# Minibinder design against YchN

The target is protein YchN: MQKIVIVANGAAYGSESLFNSLRLAIALREQESELDLRLFLMSDAVTAGLRGQKPAEGYNIQQMLEILTAQNVPVKLCKTCTDGRGISALPLIDGVEIGTLVELAQWTLSADKLLTF

The starting binder: AREERIERIRRIAREIQRRLIRPFYRFILRGERGSEENDRLFRLALRLSREINRIADEIIRRLEA

Predicted complex (target, then binder):
Amino acid sequence: MQKIVIVANGAAYGSESLFNSLRLAIALREQESELDLRLFLMSDAVTAGLRGQKPAEGYNIQQMLEILTAQNVPVKLCKTCTDGRGISALPLIDGVEIGTLVELAQWTLSADKLLTF
Amino acid sequence: AREERIERIRRIAREIQRRLIRPFYRFILRGERGSEENDRLFRLALRLSREINRIADEIIRRLEA
Repeated sequence: MQKIVIVANGAAYGSESLFNSLRLAIALREQESELDLRLFLMSDAVTAGLRGQKPAEGYNIQQMLEILTAQNVPVKLCKTCTDGRGISALPLIDGVEIGTLVELAQWTLSADKLLTF
Repeated sequence: AREERIERIRRIAREIQRRLIRPFYRFILRGERGSEENDRLFRLALRLSREINRIADEIIRRLEA
């Protein structure tokens, strides 16, 4: 089974970087059911893991993440990044968890492909 | 063997989940706001998908015991 890790750094609604990473993840899951797909969010992307997002128009990043986590795609938020932003104790989207750089390193060493956005 | 059965269970679960959620991809990726009924159906699909995970995990746990 191929292992793909996506690392995303961009803010949820300030640029399209995170949106593009999530729509690729969704397309990968749709095209390949035999895929070990994992997401690790860093920097400003960690704010995308928070519950209660209500964008006025356009795509909804929370719903895109919910599609992935409901299909058992691991989504981790960098602990250092959430601590630095003061959001580590806030409610997270179901299935989203806080992760560590050690975990990302382990994912990186085992991945067949790693993509950064 | 046992490893093959476990992988088959996971594959079946993923396929069912994909079919449950696929109708909502176009709506969500276009950024469209659905009706209250569509939103309710989406949340039901997410809930059913998570139940499939739970059932698959339980079957696998029993195979590993």

Nothing here has been assayed; all structures and effects on binding are a model's predictions.

Candidate 1. Ala1→Ser comes out level with the starting binder in the prediction. Neither residue keeps a contact with the target from this terminal position, and binder Arg11 stops resting against target Glu34 at no evident cost. The starting binder remains the working design.

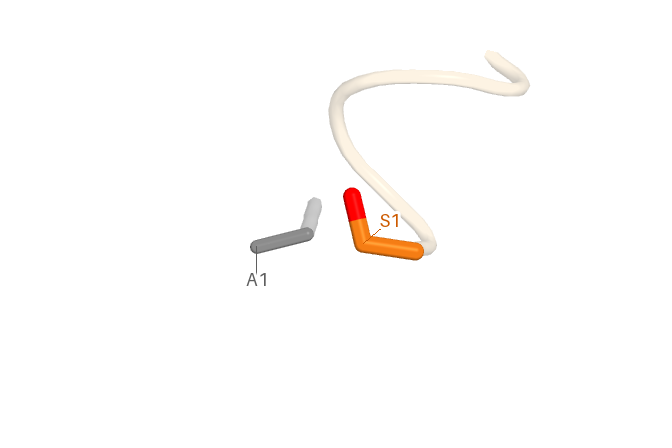
Ala1→Ser, with the old side chain gray and the new one orange; target residues, blue in close-ups, are too distant to appear. Dashes in these pictures mark polar contacts in a single prediction; a bond that most other predictions lack is treated as absent in the text.

Candidate 2. Arg14→Tyr + Arg43→His + Asn53→Ile comes out far behind, and the model cannot place it reliably. In the working design, Arg14 forms a salt bridge with target Glu34, Asn53 hydrogen-bonds to the backbone of target Ala70, and Arg43 has no lasting contact. Losing the polar interactions may explain the drop, but no single mutation can be blamed.

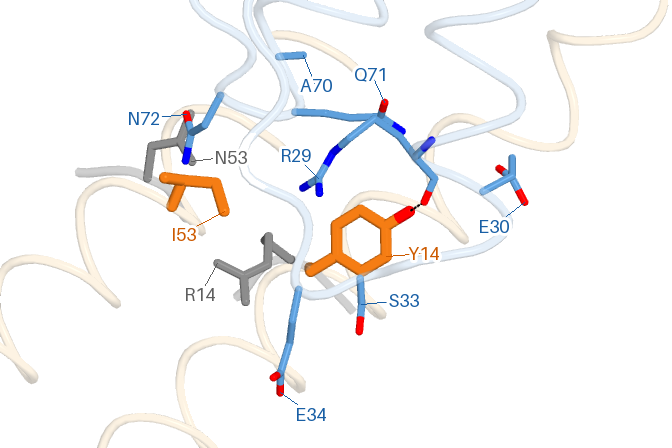
Arg14→Tyr + Asn53→Ile, with target Ser33, Glu34, Ala70 and Asn72.

Candidate 3. Glu15→Gln + Tyr25→Trp + Arg43→Ala falls behind in the prediction, with an uncertain pose. Of the replaced residues, only Tyr25 in helix 1 is well engaged, lying against target Ile26, Glu30 and Ile67 and hydrogen-bonding to target Gln71. Tryptophan is bulkier and lacks the hydroxyl, making it the likeliest cause, though it is not tested alone.

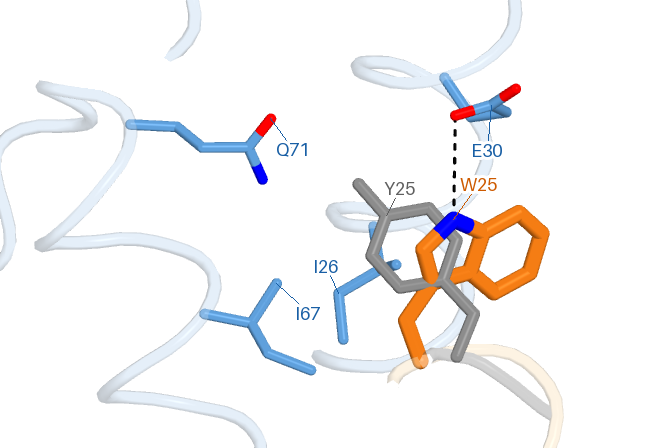
Tyr25→Trp among target Ile26, Glu30, Ile67 and Gln71.

Candidate 4. Arg18→Gln comes out about even. The arginine lies against target Glu30 and hydrogen-bonds to its backbone, whereas glutamine only grazes that area. These contacts seem dispensable in this design, although the mutation is not kept.

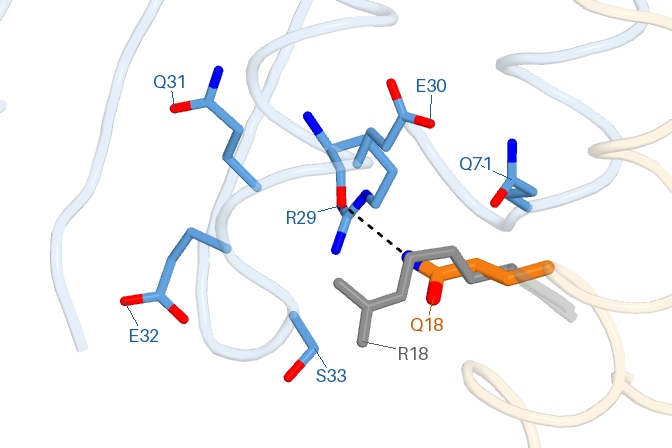
Arg18→Gln near target Arg29, Glu30 and Gln71.

Candidate 5. With Gln17→Leu, the binder comes out behind. Leucine still touches target Gln71 from helix 1, but its side chain cannot hydrogen-bond to the backbone of target Ala70. Binder Ser49 also loses its bond to that backbone. These losses appear to outweigh gains elsewhere, including a salt bridge from binder Arg50 to target Asp94.

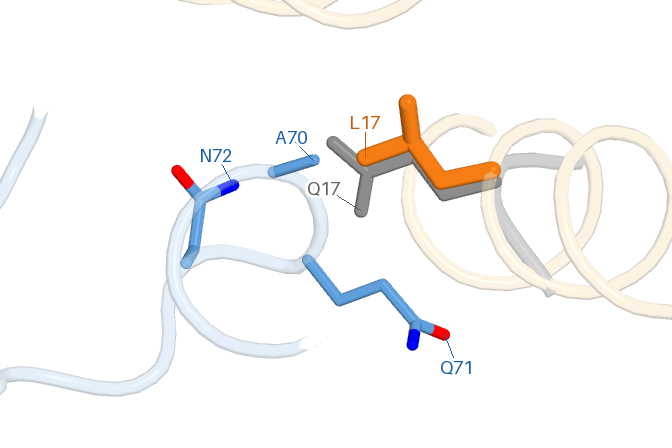
Gln17→Leu beside target Ala70, Gln71 and Asn72.

Candidate 6. Arg18→Lys + Ile28→Val + Ser49→Ala finishes level and is not carried forward. Lysine keeps the contacts with target Glu30 and adds a hydrogen bond to target Ser33. Valine still meets target Gln63 and Ile67, now with Met64, while alanine touches target Ala70 without serine's hydrogen bond. These conservative mutations seem tolerated together, even as binder Arg14 loses its salt bridge to target Glu34.

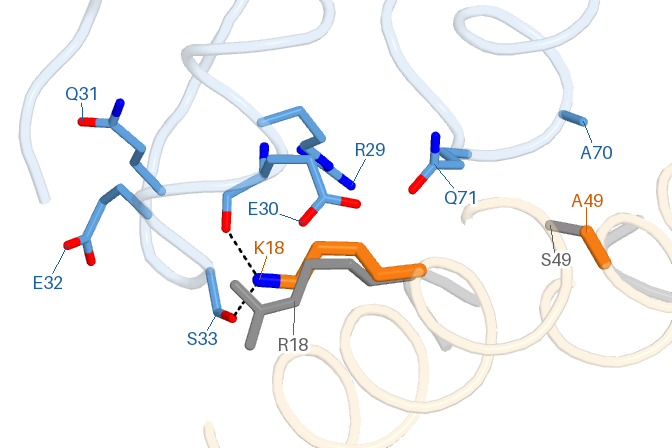
Arg18→Lys + Ser49→Ala, with target Glu30, Ser33 and Ala70.

Candidate 7. The prediction puts Arg11→His + Ile21→Arg + Gly31→Pro far behind, with no dependable pose. Ile21 sits against target Ile67 and Gln71, so arginine there plausibly forces a charge into a largely nonpolar contact. Losing Arg11's salt bridge to target Glu34, or stiffening the binder's loop with proline, could also contribute.

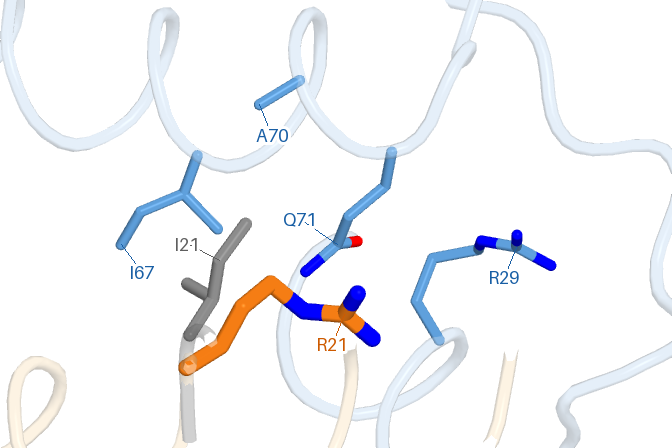
Ile21→Arg near target Ile67, Ala70 and Gln71.

Candidate 8. Glu7→Tyr comes out neither ahead nor behind. It removes a negative charge near target Glu34, hydrogen-bonds to that residue and also touches target Met1. The chemistry looks more favorable, but this end of helix 1 apparently matters little, and Glu7 stays.

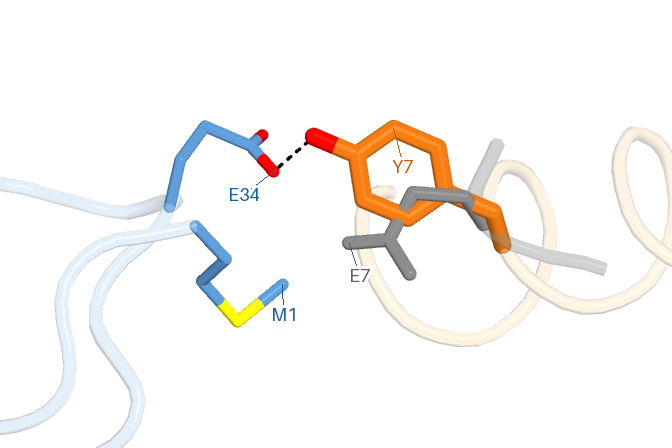
Glu7→Tyr with target Met1 and Glu34.

Candidate 9. Arg19→Ala + Arg43→Glu + Leu46→Gly comes out ahead in the prediction and becomes the working design. None of the new residues holds a contact, and glycine gives up leucine's packing against target Glu66 and Ala70. Elsewhere, binder Gln17 and Asp39 gain hydrogen bonds to target Asn72 and Gln63, respectively, and binder Ile21 reaches target Ala70, while binder Arg11, Arg14 and Gln17 lose some packing. The benefit may be indirect, perhaps from a small resettling of the interface.

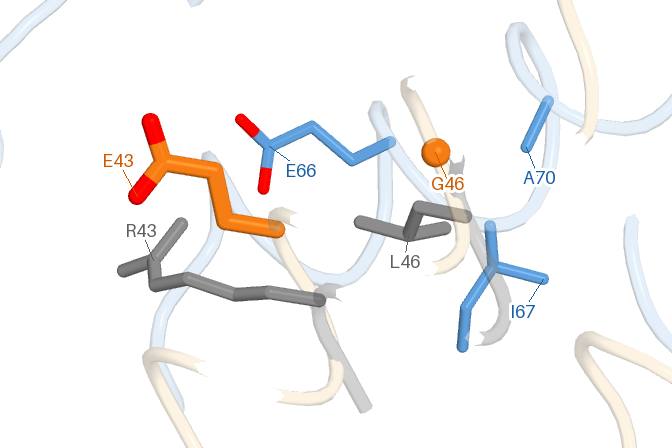
Leu46→Gly + Arg43→Glu, with target Glu66, Ile67 and Ala70.

Candidate 10. Gly46→Leu ties with the working design, which keeps its glycine. The restored leucine in helix 2 touches target Glu66 again, without predicted benefit. This suggests that the previous gain owes more to the mutations at binder positions 19 or 43.

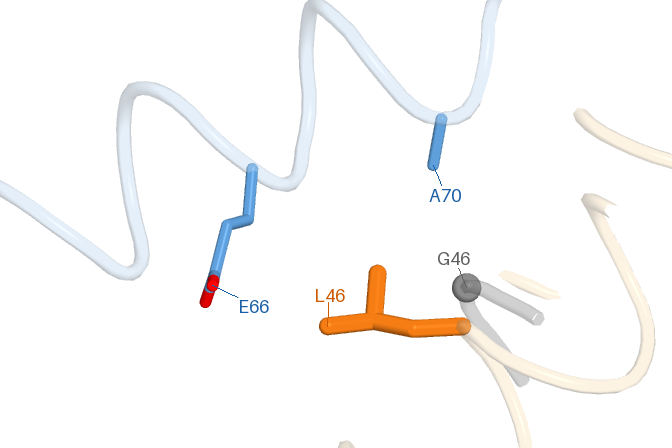
Gly46→Leu beside target Glu66 and Ala70.

Candidate 11. Arg30→Tyr lands far behind, and its placement on the target is uncertain. Arg30, at the end of helix 1, only brushes target Tyr59, so the contacts do not explain so large a loss.

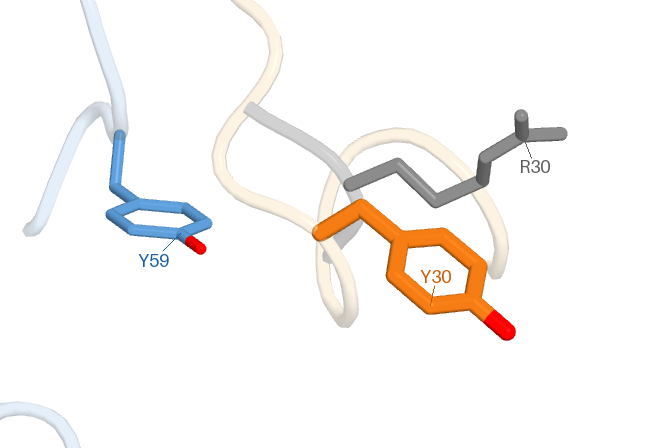
Arg30→Tyr laid onto the working design's pose, near target Tyr59.

Candidate 12. Glu43→Gln comes out behind in the prediction. Neither side chain holds on to the target from helix 2, but a salt bridge that the working design makes between binder Arg18 and target Glu30 disappears. The negative charge at position 43 may therefore help indirectly.

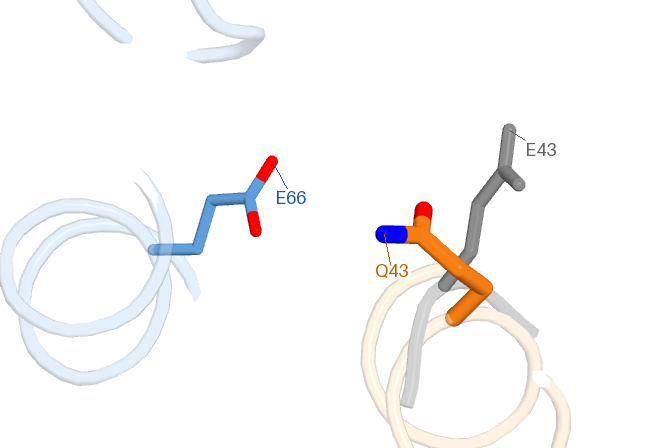
Glu43→Gln near target Glu66.

Candidate 13. Tyr25→Leu leaves the binder far behind, without a reliable pose. The tyrosine packs against target Ile26, Glu30 and Ile67 while hydrogen-bonding to target Glu30 and Gln71. Leucine is hydrophobic but has neither ring nor hydroxyl. Together with candidate 3, this suggests that the site favors tyrosine's particular shape and polar tip.

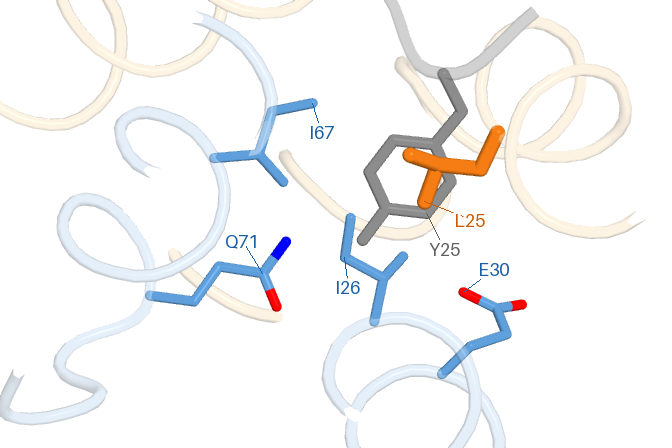
Tyr25→Leu among target Ile26, Glu30, Ile67 and Gln71.

Candidate 14. Arg22→Trp comes out far behind. Tryptophan trades the arginine's salt bridge with target Glu30 for broad packing on target Ile26, Arg29, Glu30 and Ile67 and a hydrogen bond to target Gln71. The binder shifts, and its Arg18 also loses its bridge to target Glu30. Extra contact area apparently cannot replace the charge pairing and the original seating.

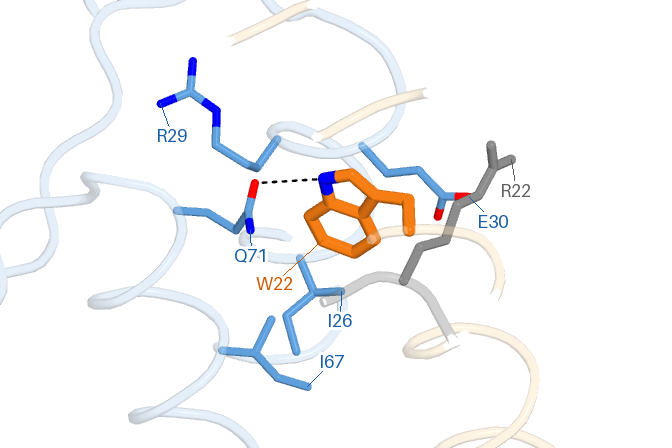
Arg22→Trp with target Ile26, Arg29, Glu30, Ile67 and Gln71.

Candidate 15. In the prediction, Arg14→Glu + Arg18→His + Arg33→Phe falls far behind and finds no convincing pose. Arg14 and Arg18 pair with target Glu34 and Glu30, respectively, while Arg33 in the loop only skims target Pro55 to Gly58. Reversing one charge and largely removing another probably suits the acidic patch poorly, though the mutations cannot be separated.

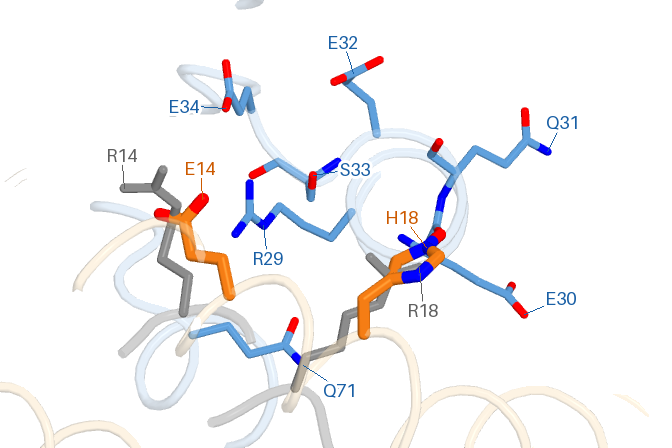
Arg18→His + Arg14→Glu, with target Glu30, Ser33 and Glu34.

Candidate 16. Arg14→Ala + Arg22→Leu + Leu29→Glu comes out far behind, with its position on the target unresolved. The mutations remove the arginines that bridge to target Glu34 and Glu30, and put a carboxylate where leucine covers the hydrophobic target Ile26. Any of these could be costly.

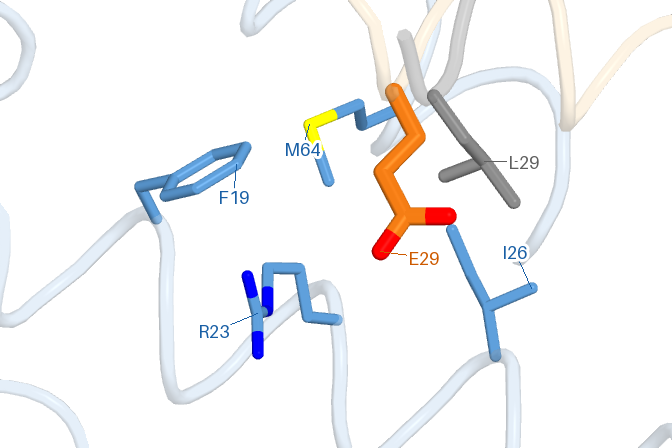
Leu29→Glu near target Phe19, Arg23, Ile26 and Met64.

Candidate 17. Gly34→Met moves ahead in the prediction and joins the working design. The loop glycine has no lasting contact, and methionine only grazes target Gln63, which hardly accounts for the gain. A less flexible loop is one possible reason.

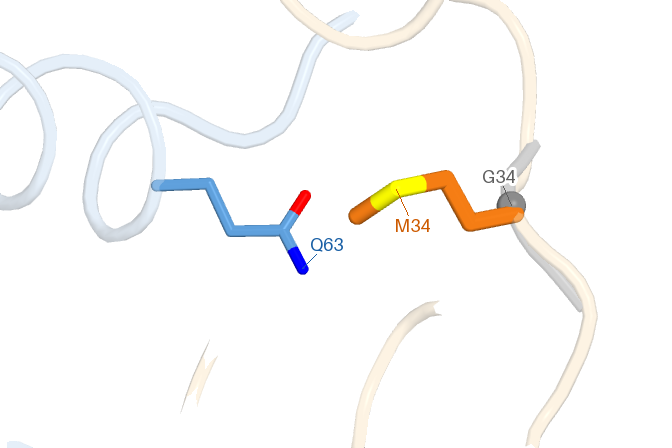
Gly34→Met near target Gln63.

Candidate 18. Glu32→Leu + Asn53→Trp + Asp57→Glu comes out ahead and is kept. In helix 2, tryptophan lies against target Asn72 in place of asparagine's hydrogen bond, and binder Gln17 gains a bond to the backbone of target Ala70. Binder positions 32 and 57 make no steady contact before or after. The broad ring is a plausible contributor, but its effect is not isolated.

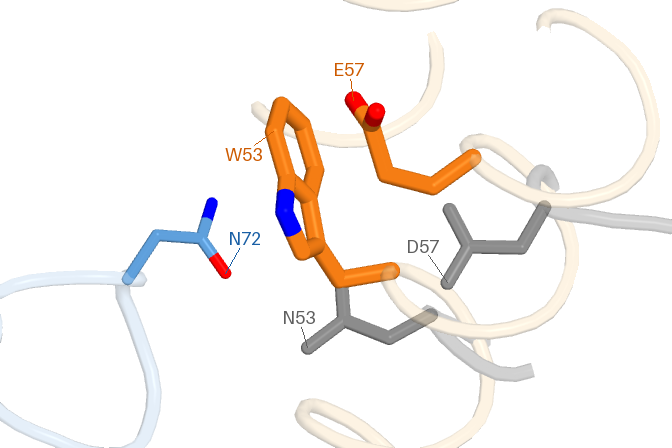
Asn53→Trp + Asp57→Glu, with target Asn72.

Candidate 18 is the best design overall and comes out far ahead of the starting binder, with a confidently predicted interface. It carries Arg19→Ala + Glu32→Leu + Gly34→Met + Arg43→Glu + Leu46→Gly + Asn53→Trp + Asp57→Glu.

Its sequence: AREERIERIRRIAREIQRALIRPFYRFILRGLRMSEENDRLFELAGRLSREIWRIAEEIIRRLEA

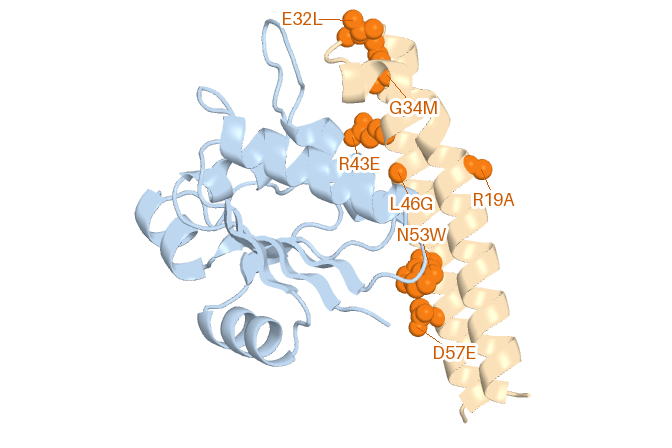
The final complex, with the target pale blue, the binder pale orange and side chains that differ from the start as orange spheres.

The predictions favor a binder that covers the target patch around Ile26, Ile67 and Ala70 with hydrophobic side chains, here binder Ile21, Ile28, Leu29 and Phe42. Among them, binder position 25 does best with tyrosine, which combines packing with hydrogen bonds to target Glu30 and Gln71. Beside the patch, target Glu30 pairs with binder Arg22 and Arg18, although position 18 tolerates glutamine or lysine in the starting design. The target's Ala70 backbone and Asn72 favor a hydrogen-bonding side chain such as glutamine at binder position 17. Binder Arg14, Asp39, Ser49 and Arg50 add polar contacts around the edge.

The predicted gains come from outside this core: methionine at binder position 34, the set containing Glu43, and the set containing Trp53. The predictions disfavor leucine at 17 or 25, tryptophan at 22, glutamine at 43 and, for unclear reasons, tyrosine at 30. They also disfavor combinations that put charge at binder positions 21 or 29, or that strip away the arginines facing target Glu30 and Glu34.